Sequence changes in a minibinder against dihydrofolate reductase

The target was dihydrofolate reductase from an Actinomycetota bacterium.

Target sequence: MKLSDIYDVNIILATDAKFGISLSGVIPWNISEDMQYFRVTTSTHGEDKQNILLMGRKTWEYMGRKSVLNGGRRILVITTHPERLPEGVLGARTVEEVGSILASLKDIHRVWVCGGRDIYNLFLSRGDYRMIYWNKIDADFGCDNRVFLMETAFICESSEFVVDKKTGKMVELLYYKTPVE

Starting binder: MSRRARAAADRRELLRLARVLIRLLFGSDSDGEAARRFSRYMTRRIRALADGKLDESIAELKRVIAQIAAP

Modelled complex:
């Protein structure tokens, strides 16, 4: 059974122009438009609801250091060692355990799959999502880690361009869904 | 050549391009679990494509392969 059969599961990611997501374990760009988009989008929920952020251990550690996770969102880390997580951070070893944890929570609005590469590919390969929120940064940052999405295989629900004032880089904000099967 | 035969040939070309892309994305790990998972994902997407999207998808994969391969 897929989580997206029960919950509004969405993939959210940013890539550079060559589908890169990181370089040597860190995000090599500092794009305010992308960071703000992530914060606003993942914090938006219905009345009396909560959002869940799903991520791998490395992504969680990286985001904590950048203070991106401030703002009251509930975090669920997929890790082989959930016992090592601090209080207040939920952990699961498998998608099945994620499902069990979600079933114990109340009033979930959306579940956001936030990376890294292995977590993105896990949900993509399972088809376990409803929508993809994809920020394409129109620059090459020399990444050594990539997530590929074949754009012609999706329906583009919306596409918008913004220019990051700090860096001058253009960011394409894409909102994709799969065709009905 | 019939429309059905053309579509089948185009899907075979897409699958060939997907294998090239997997080698570029995974390198020496192309026989590993992550690469096999990605291969299943690509196969699912290619099988689900409408026949009218096949030419466009071939062009997309060719562009991406060239783009990733460029220095």
């Amino acid at each position: 059974m897929k989580l997206s059969d029960i919950y509004d599961v969405n993939i959210i990611l940013a890539t550079d122009a060559k589908f890169g997501i990181s370089l040597s374990g860190v995000i090599p760009w500092n794009i305010s438009e992308d960071m703000q988009y992530f914060r606003v989008t993942t914090s938006t929920h219905g009345e009396d609801k909560q959002n869940i952020l799903l991520m791998g251990r490395k992504t969680w550690e990286y985001m904590g250091r950048k203070s991106v996770l401030n703002g009251g969102r509930r975090i669920l880390v997929i890790t082989t060692h959930p016992e090592r997580l601090p209080e207040g951070v939920l952990g699961a070893r498998t998608v099945e355990e994620v499902g069990s944890i979600l079933a114990s929570l109340k009033d979930i609005h959306r579940v956001w799959v936030c990376g890294g590469r292995d977590i993105y590919n896990l949900f993509l390969s399972r088809g376990d999502y409803r929508m993809i929120y994809w920020n394409k940064i129109d620059a090459d940052f020399g990444c050594d880690n990539r997530v590929f999405l074949m754009e012609t295989a999706f329906i583009c629900e919306s596409s918008e361009f913004v220019v990051d004032k700090k860096t001058g880089k253009m960011v394409e904000l894409l909102y994709y869904k799969t065709p009905v099967e | 050549m019939s429309r059905r035969a053309r579509a089948a040939a185009d899907r075979r070309e897409l699958l060939r391009l997907a294998r090239v892309l997997i080698r570029l994305l995974f390198g020496s790990d192309s026989d590993g679990e992550a690469a096999r998972r990605f291969s299943r994902y690509m196969t699912r997407r290619i099988r689900a494509l409408a026949d009218g999207k096949l030419d466009e998808s071939i062009a997309e994969l060719k562009r991406v392969i060239a783009q990733i391969a460029a220095p």

All structures and outcomes described here are computed predictions, and none has been checked by experiment.

The first mutant, L25V+L61H, ranked far lower than the starting design. Binder L25, in helix 1, had rested against target R146, and L61, in helix 3, against target F148 and M150. The mutant could not be placed reliably on the target. Valine shortens the reach of one side chain and histidine brings polarity to a hydrophobic patch, so either could have been responsible. The starting design stayed as the current lead.

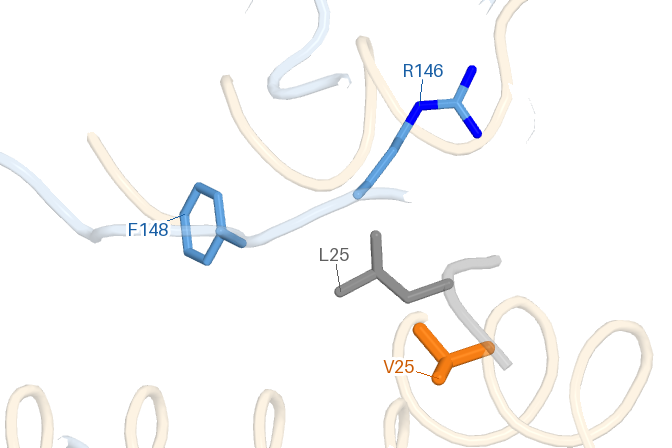
L25V near target R146 and F148, overlaid on the earlier design's pose, with the old side chain gray, the new one orange and target residues blue. Here and below, any dashes link polar atoms that lie close in one sampled model; the text goes by what most predictions agree on, which may be fewer bonds.

L61F gave a lower predicted affinity. Phenylalanine met the same target residues as leucine had, F148 and M150, but the salt bridge between binder R45 and target E181 disappeared. The larger, more rigid ring may have shifted the binder a little without finding any new partner.

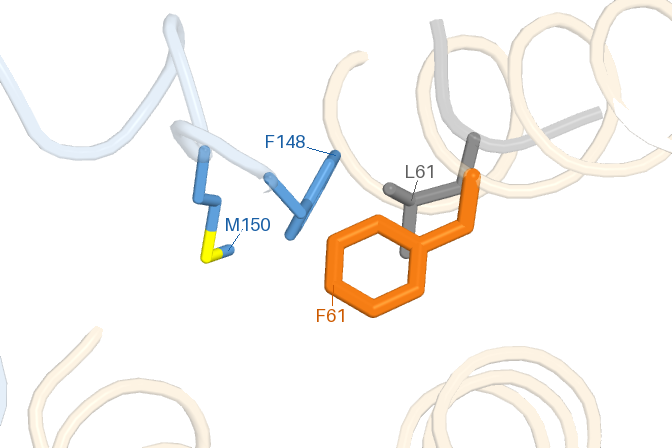
L61F with target F148 and M150.

M42Q was expected to be a much weaker binder. The methionine, in helix 2, had lain against target F148, and with glutamine there the model found no dependable binding arrangement. The two side chains are similar in size, which suggested that the trouble was a polar amide placed against the aromatic ring.

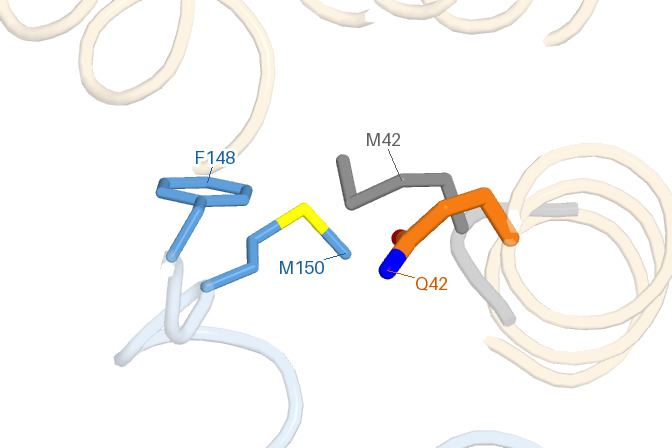
M42Q with target F148 and M150.

R44Y left the ranking essentially unchanged. The arginine, in helix 2, had formed a hydrogen bond to the backbone of target S125, whereas tyrosine only grazed target E181. That bond therefore seemed dispensable, at least with tyrosine in its place. The current lead kept R44.

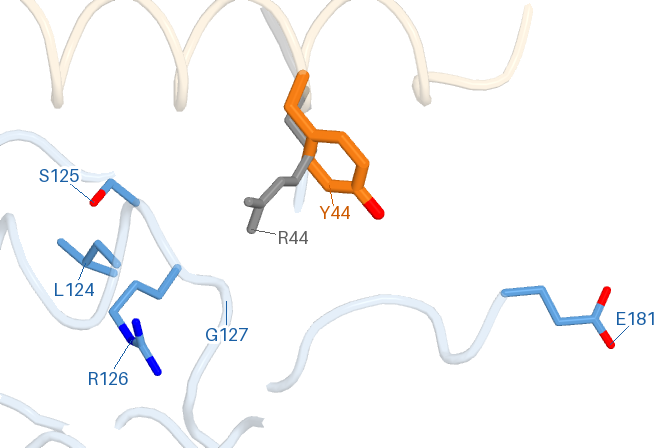
R44Y with target L124, S125, R126, G127 and E181.

With R37Y, predicted affinity was much higher. Arginine at this helix 2 position had touched L122 and S125 on a target helix, and tyrosine kept these contacts while extending to N121. Nearby, binder D29 gained a salt bridge with target R117, and binder A34 came against target D118. The broad ring probably lay better along the helix than the flexible arginine, and removing a positive charge near target R117 and R126 may also have helped. This mutant became the current lead.

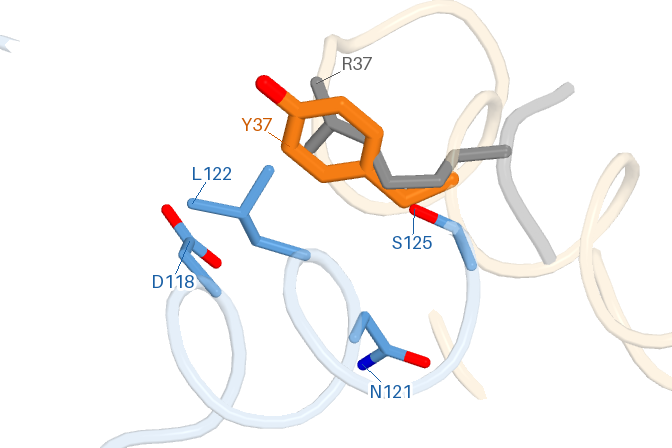
R37Y with target D118, N121, L122 and S125.

Y41F+E56V ranked well below the current lead. Binder Y41, in helix 2, had sat against target L124, S125 and F154, and E56, in helix 3, against target T152. No trustworthy complex emerged for the mutant. The loss of the tyrosine hydroxyl could have mattered, as could trading glutamate for valine, which suits helices less well, but the effects could not be separated.

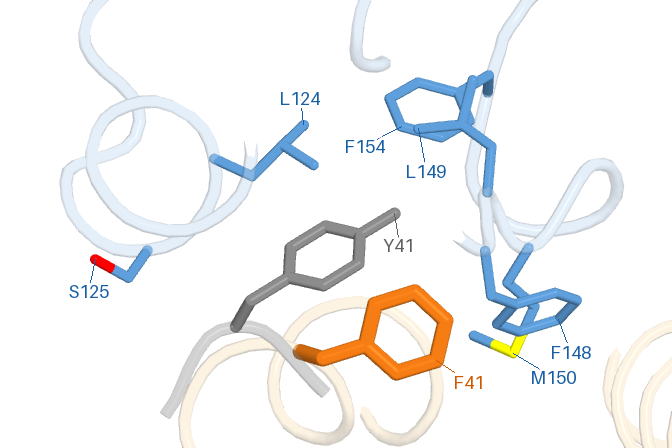
Y41F overlaid on the earlier design's pose, with target L124, S125, F148, L149, M150 and F154.

For R44S+L61D, predicted affinity was far lower. In the current lead, R44 donated hydrogen bonds to the backbone of target S125 and R126, and L61 covered target F148 and M150. The mutant's position on the target was uncertain. Burying a charged aspartate against hydrophobic side chains was a plausible cause, although the short serine may have contributed.

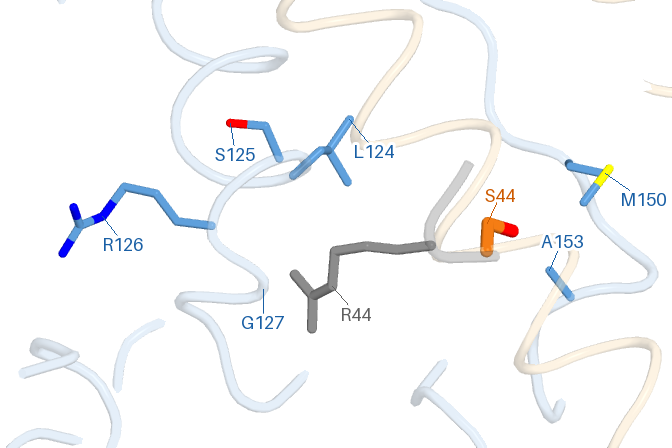
R44S overlaid on the earlier design's pose, with target L124, S125, R126, G127, M150 and A153.

F26M+I46L was expected to bind much more weakly. Binder F26, in helix 1, had leaned on target R117, while I46, in helix 2, had only brushed target M150. Both replacements were hydrophobic, yet the model could not settle on a complex. An aromatic face can interact favorably with arginine in a way methionine does not reproduce, though I46L might also have disturbed the binder's own core.

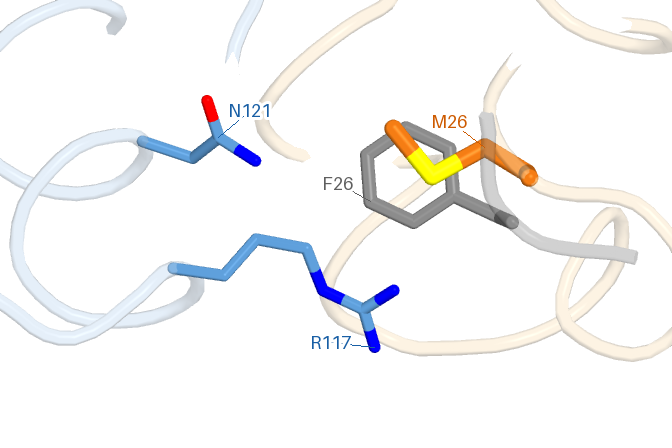
F26M with target R117 and N121.

Y37N+L49E fell far below the current lead in rank. Asparagine at 37 still reached target N121 and S125 but lost L122. At binder loop position 49, leucine had lightly touched target M150, T152 and A153, and glutamate kept only a faint contact with T152. Both changes removed nonpolar surface. The result fitted the value of a ring at 37, though it did not isolate that position.

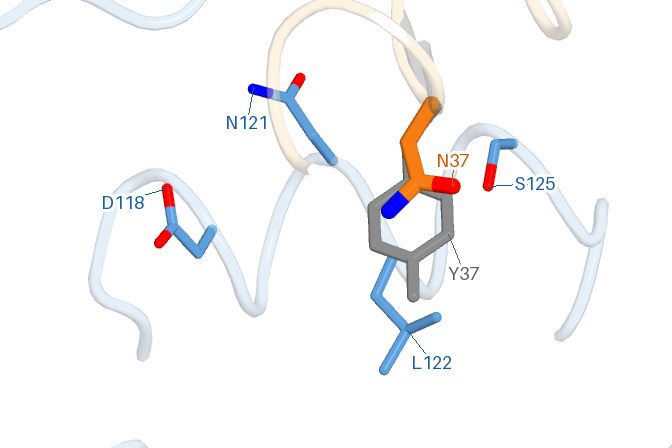
Y37N with target D118, N121, L122 and S125.

R44K also ranked much lower. Lysine preserved the positive charge and the hydrogen bond to the backbone of target S125, but lost the one to R126. The contacts did not explain so large a drop, since tyrosine had been tolerated here in the starting design without either bond.

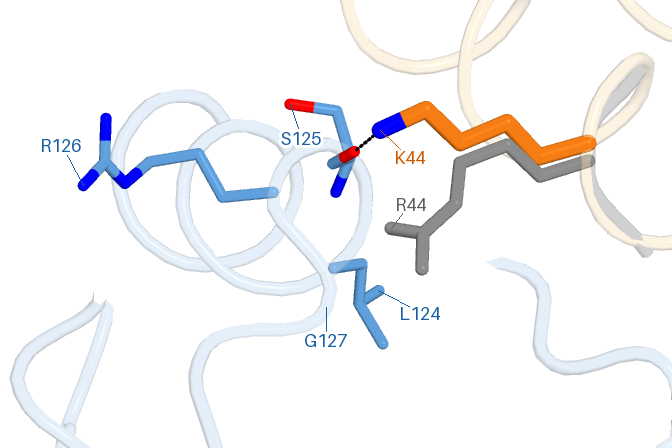
R44K with target L124, S125, R126 and G127.

R45F lowered predicted affinity sharply. In the current lead this helix 2 arginine touched target A153, and phenylalanine kept that contact and added F154. Elsewhere, however, binder L25 left target F148, binder I68 left target R146, and the salt bridge from binder D29 to target R117 broke. The ring appeared to gain its local contact by displacing the binder at more distant sites.

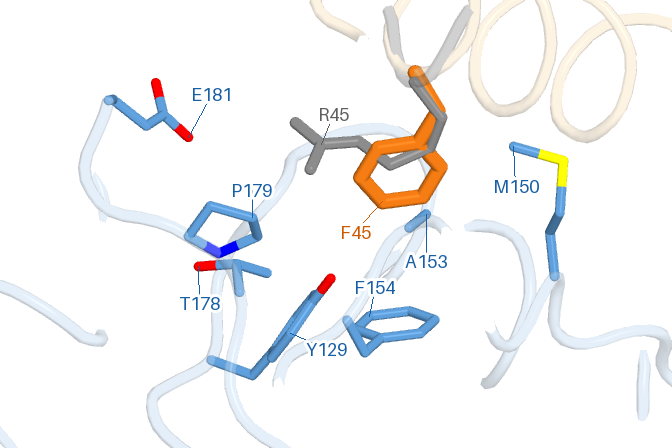
R45F with target Y129, M150, A153, F154, T178, P179 and E181.

L21R+R45F was expected to be a far weaker binder than the current lead. Binder L21, in helix 1, had contacted target F148, and R45 had contacted target A153. Unlike R45F alone, this mutant had no credible placement. That suggested a further cost from putting a charge among the hydrophobic residues around F148, although L21R was not tested by itself.

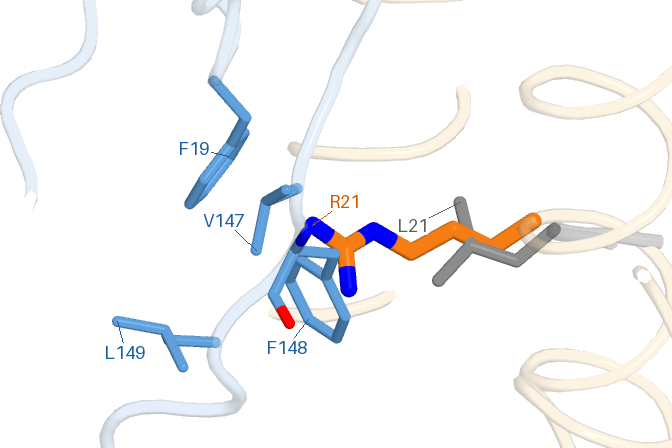
L21R overlaid on the earlier design's pose, with target F19, V147, F148 and L149.

The mutant F26N ranked far lower. Phenylalanine had rested against target R117, and with the small, polar asparagine the binding geometry could not be predicted reliably. This single change showed that position 26 mattered in the model. It was consistent with the earlier F26M mutant, and the ring may have served both to meet R117 and to support the binder's fold.

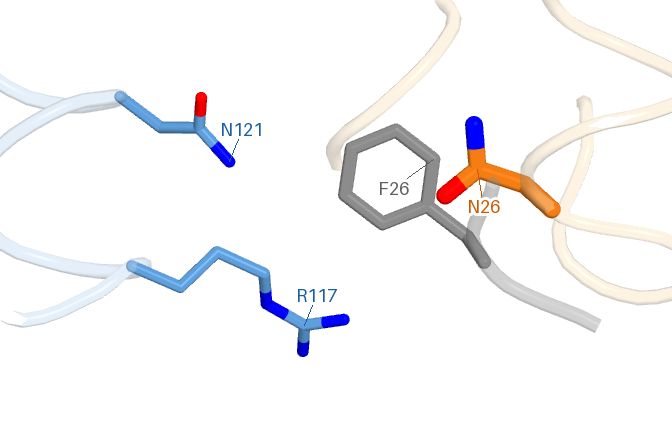
F26N with target R117 and N121.

Predicted affinity was much lower for F38Q+L49F. Binder F38, in helix 2, had sat against target F148, whereas glutamine hydrogen-bonded to that residue's backbone and touched target N121. F49 made firmer contact with target M150, T152 and A153 than leucine had, and binder K53 gained contact with T152, including a hydrogen bond to its backbone. Meanwhile binder A34 lost target D118 and binder I68 lost target R146. The new interactions may have been poor compensation for the aromatic contact at F148, though the ring at 49 could itself have tilted the binder.

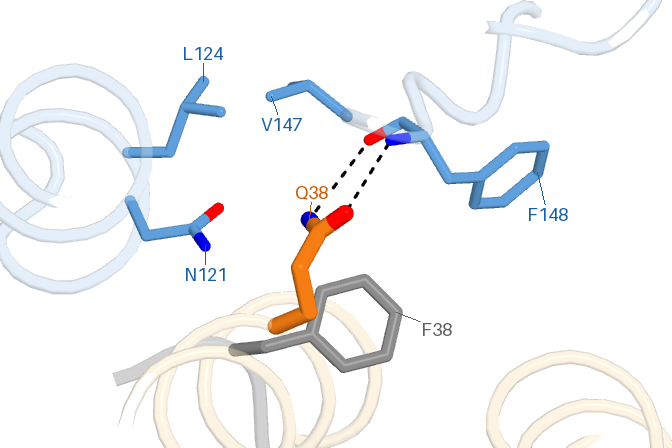
F38Q with target N121, L124, V147 and F148.

A34S+V64A ranked higher than the current lead. Serine at 34, in helix 2, kept alanine's contact with target D118 and added hydrogen bonds to D118 and N121, as a small hydroxyl can beside such polar side chains. Alanine at 64, in helix 3, still touched target F19 and F148, as valine had. Binder L25 gained a backbone hydrogen bond with target R117, while binder Q67 lost its bond to the backbone of target A17. The new polar bonds, a closer approach allowed by alanine, or both could account for the gain. Both changes were carried forward with R37Y in the new current lead.

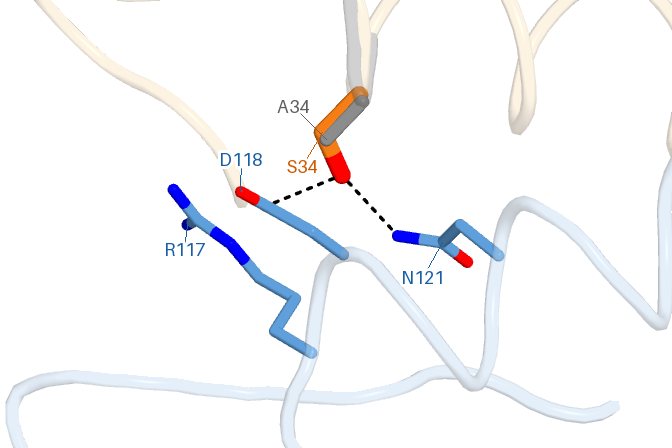
A34S with target R117, D118 and N121.

A64L was expected to be a much weaker binder. Leucine touched target F19 but no longer F148. Binder I68 also lost target F19 and R146, and the backbone hydrogen bond from binder L25 to target R117 disappeared. Since valine and alanine had each contacted both aromatic rings, leucine was probably too large and pushed helix 3 away.

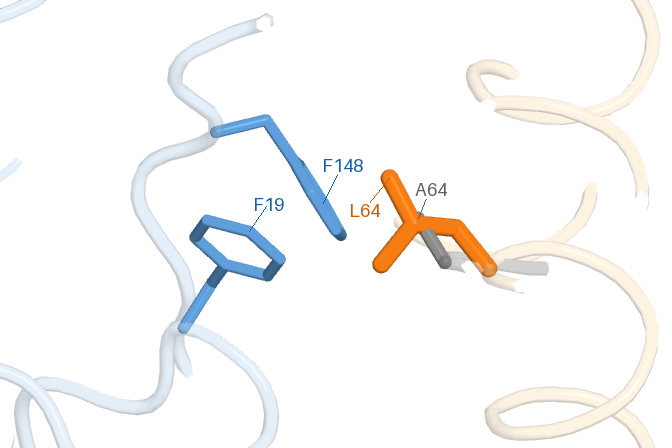
A64L with target F19 and F148.

R45S brought a large fall in predicted affinity. In the current lead, R45 touched target A153 and again formed a salt bridge with target E181. With serine, the model gave no convincing complex. Together with R45F, this suggested that the site suited a long, flexible, positive side chain. The salt bridge was unlikely to be the whole reason, because it had been absent from the high-ranking R37Y mutant.

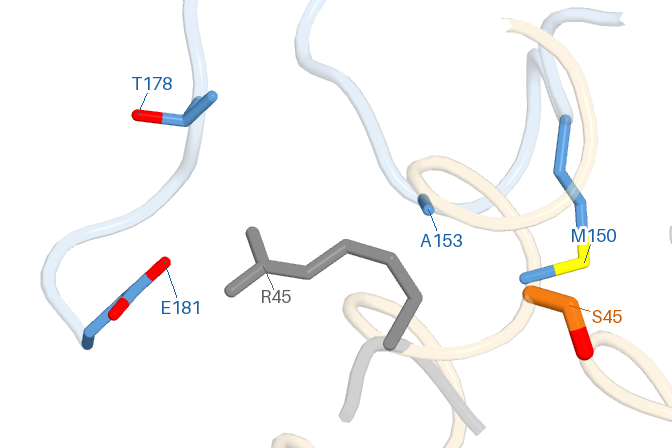
R45S overlaid on the earlier design's pose, with target M150, A153, T178 and E181.

F38Y+E60W ranked far lower than the current lead. Binder F38 had contacted target F148. E60, in helix 3, had lain along target M150, E151 and T152, hydrogen-bonding to the backbone of E151 and T152 and to the T152 side chain, despite the nearby negative charge of E151. The mutant's placement was unreliable. Tryptophan could not accept those hydrogen bonds, and tyrosine added a hydroxyl at a hydrophobic site, so either change could have been costly.

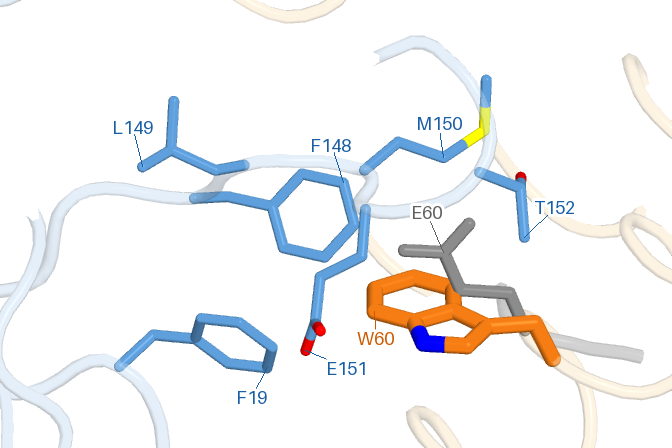
E60W with target F19, F148, L149, M150, E151 and T152.

The best design overall was A34S+R37Y+V64A. It ranked far higher than the starting design, and its interface was predicted with confidence.

Final binder: MSRRARAAADRRELLRLARVLIRLLFGSDSDGESARYFSRYMTRRIRALADGKLDESIAELKRAIAQIAAP

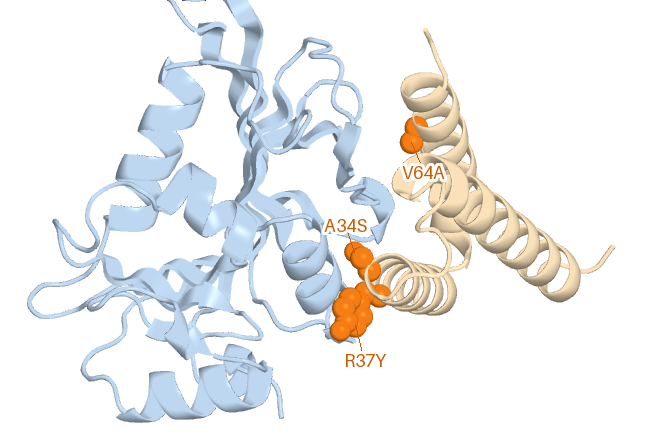
The final complex, with the target pale blue, the binder pale orange and the side chains that differ from the start as orange spheres.

The predictions favored a hydrophobic cluster around target F148 and its neighbors F19 and M150, supplied by binder L21, L25, F38, M42, L61 and A64. Methionine was preferred to glutamine at 42, leucine to phenylalanine at 61, and a small side chain to leucine at 64. Along the target stretch from R117 to S125, they favored aromatic rings at binder 26 and 37, most clearly tyrosine at 37. The best design also offered D29 to target R117, a small hydrogen-bonding serine at 34 to D118 and N121, and Y41 to L124, S125 and F154, though none of these was tested alone.

Toward the other side of the site, the predictions favored arginine at binder 45, near target A153 and E181, and arginine over lysine at 44. Binder S57 and E60 supplied hydrogen bonds around target T152, with their individual value unresolved. The changes to avoid, according to the models, were polar or charged side chains in the F148 cluster, loss of the ring at 26, and extra bulk at 61 or 64 or a rigid ring at 45, each of which came with lost contacts elsewhere in the interface.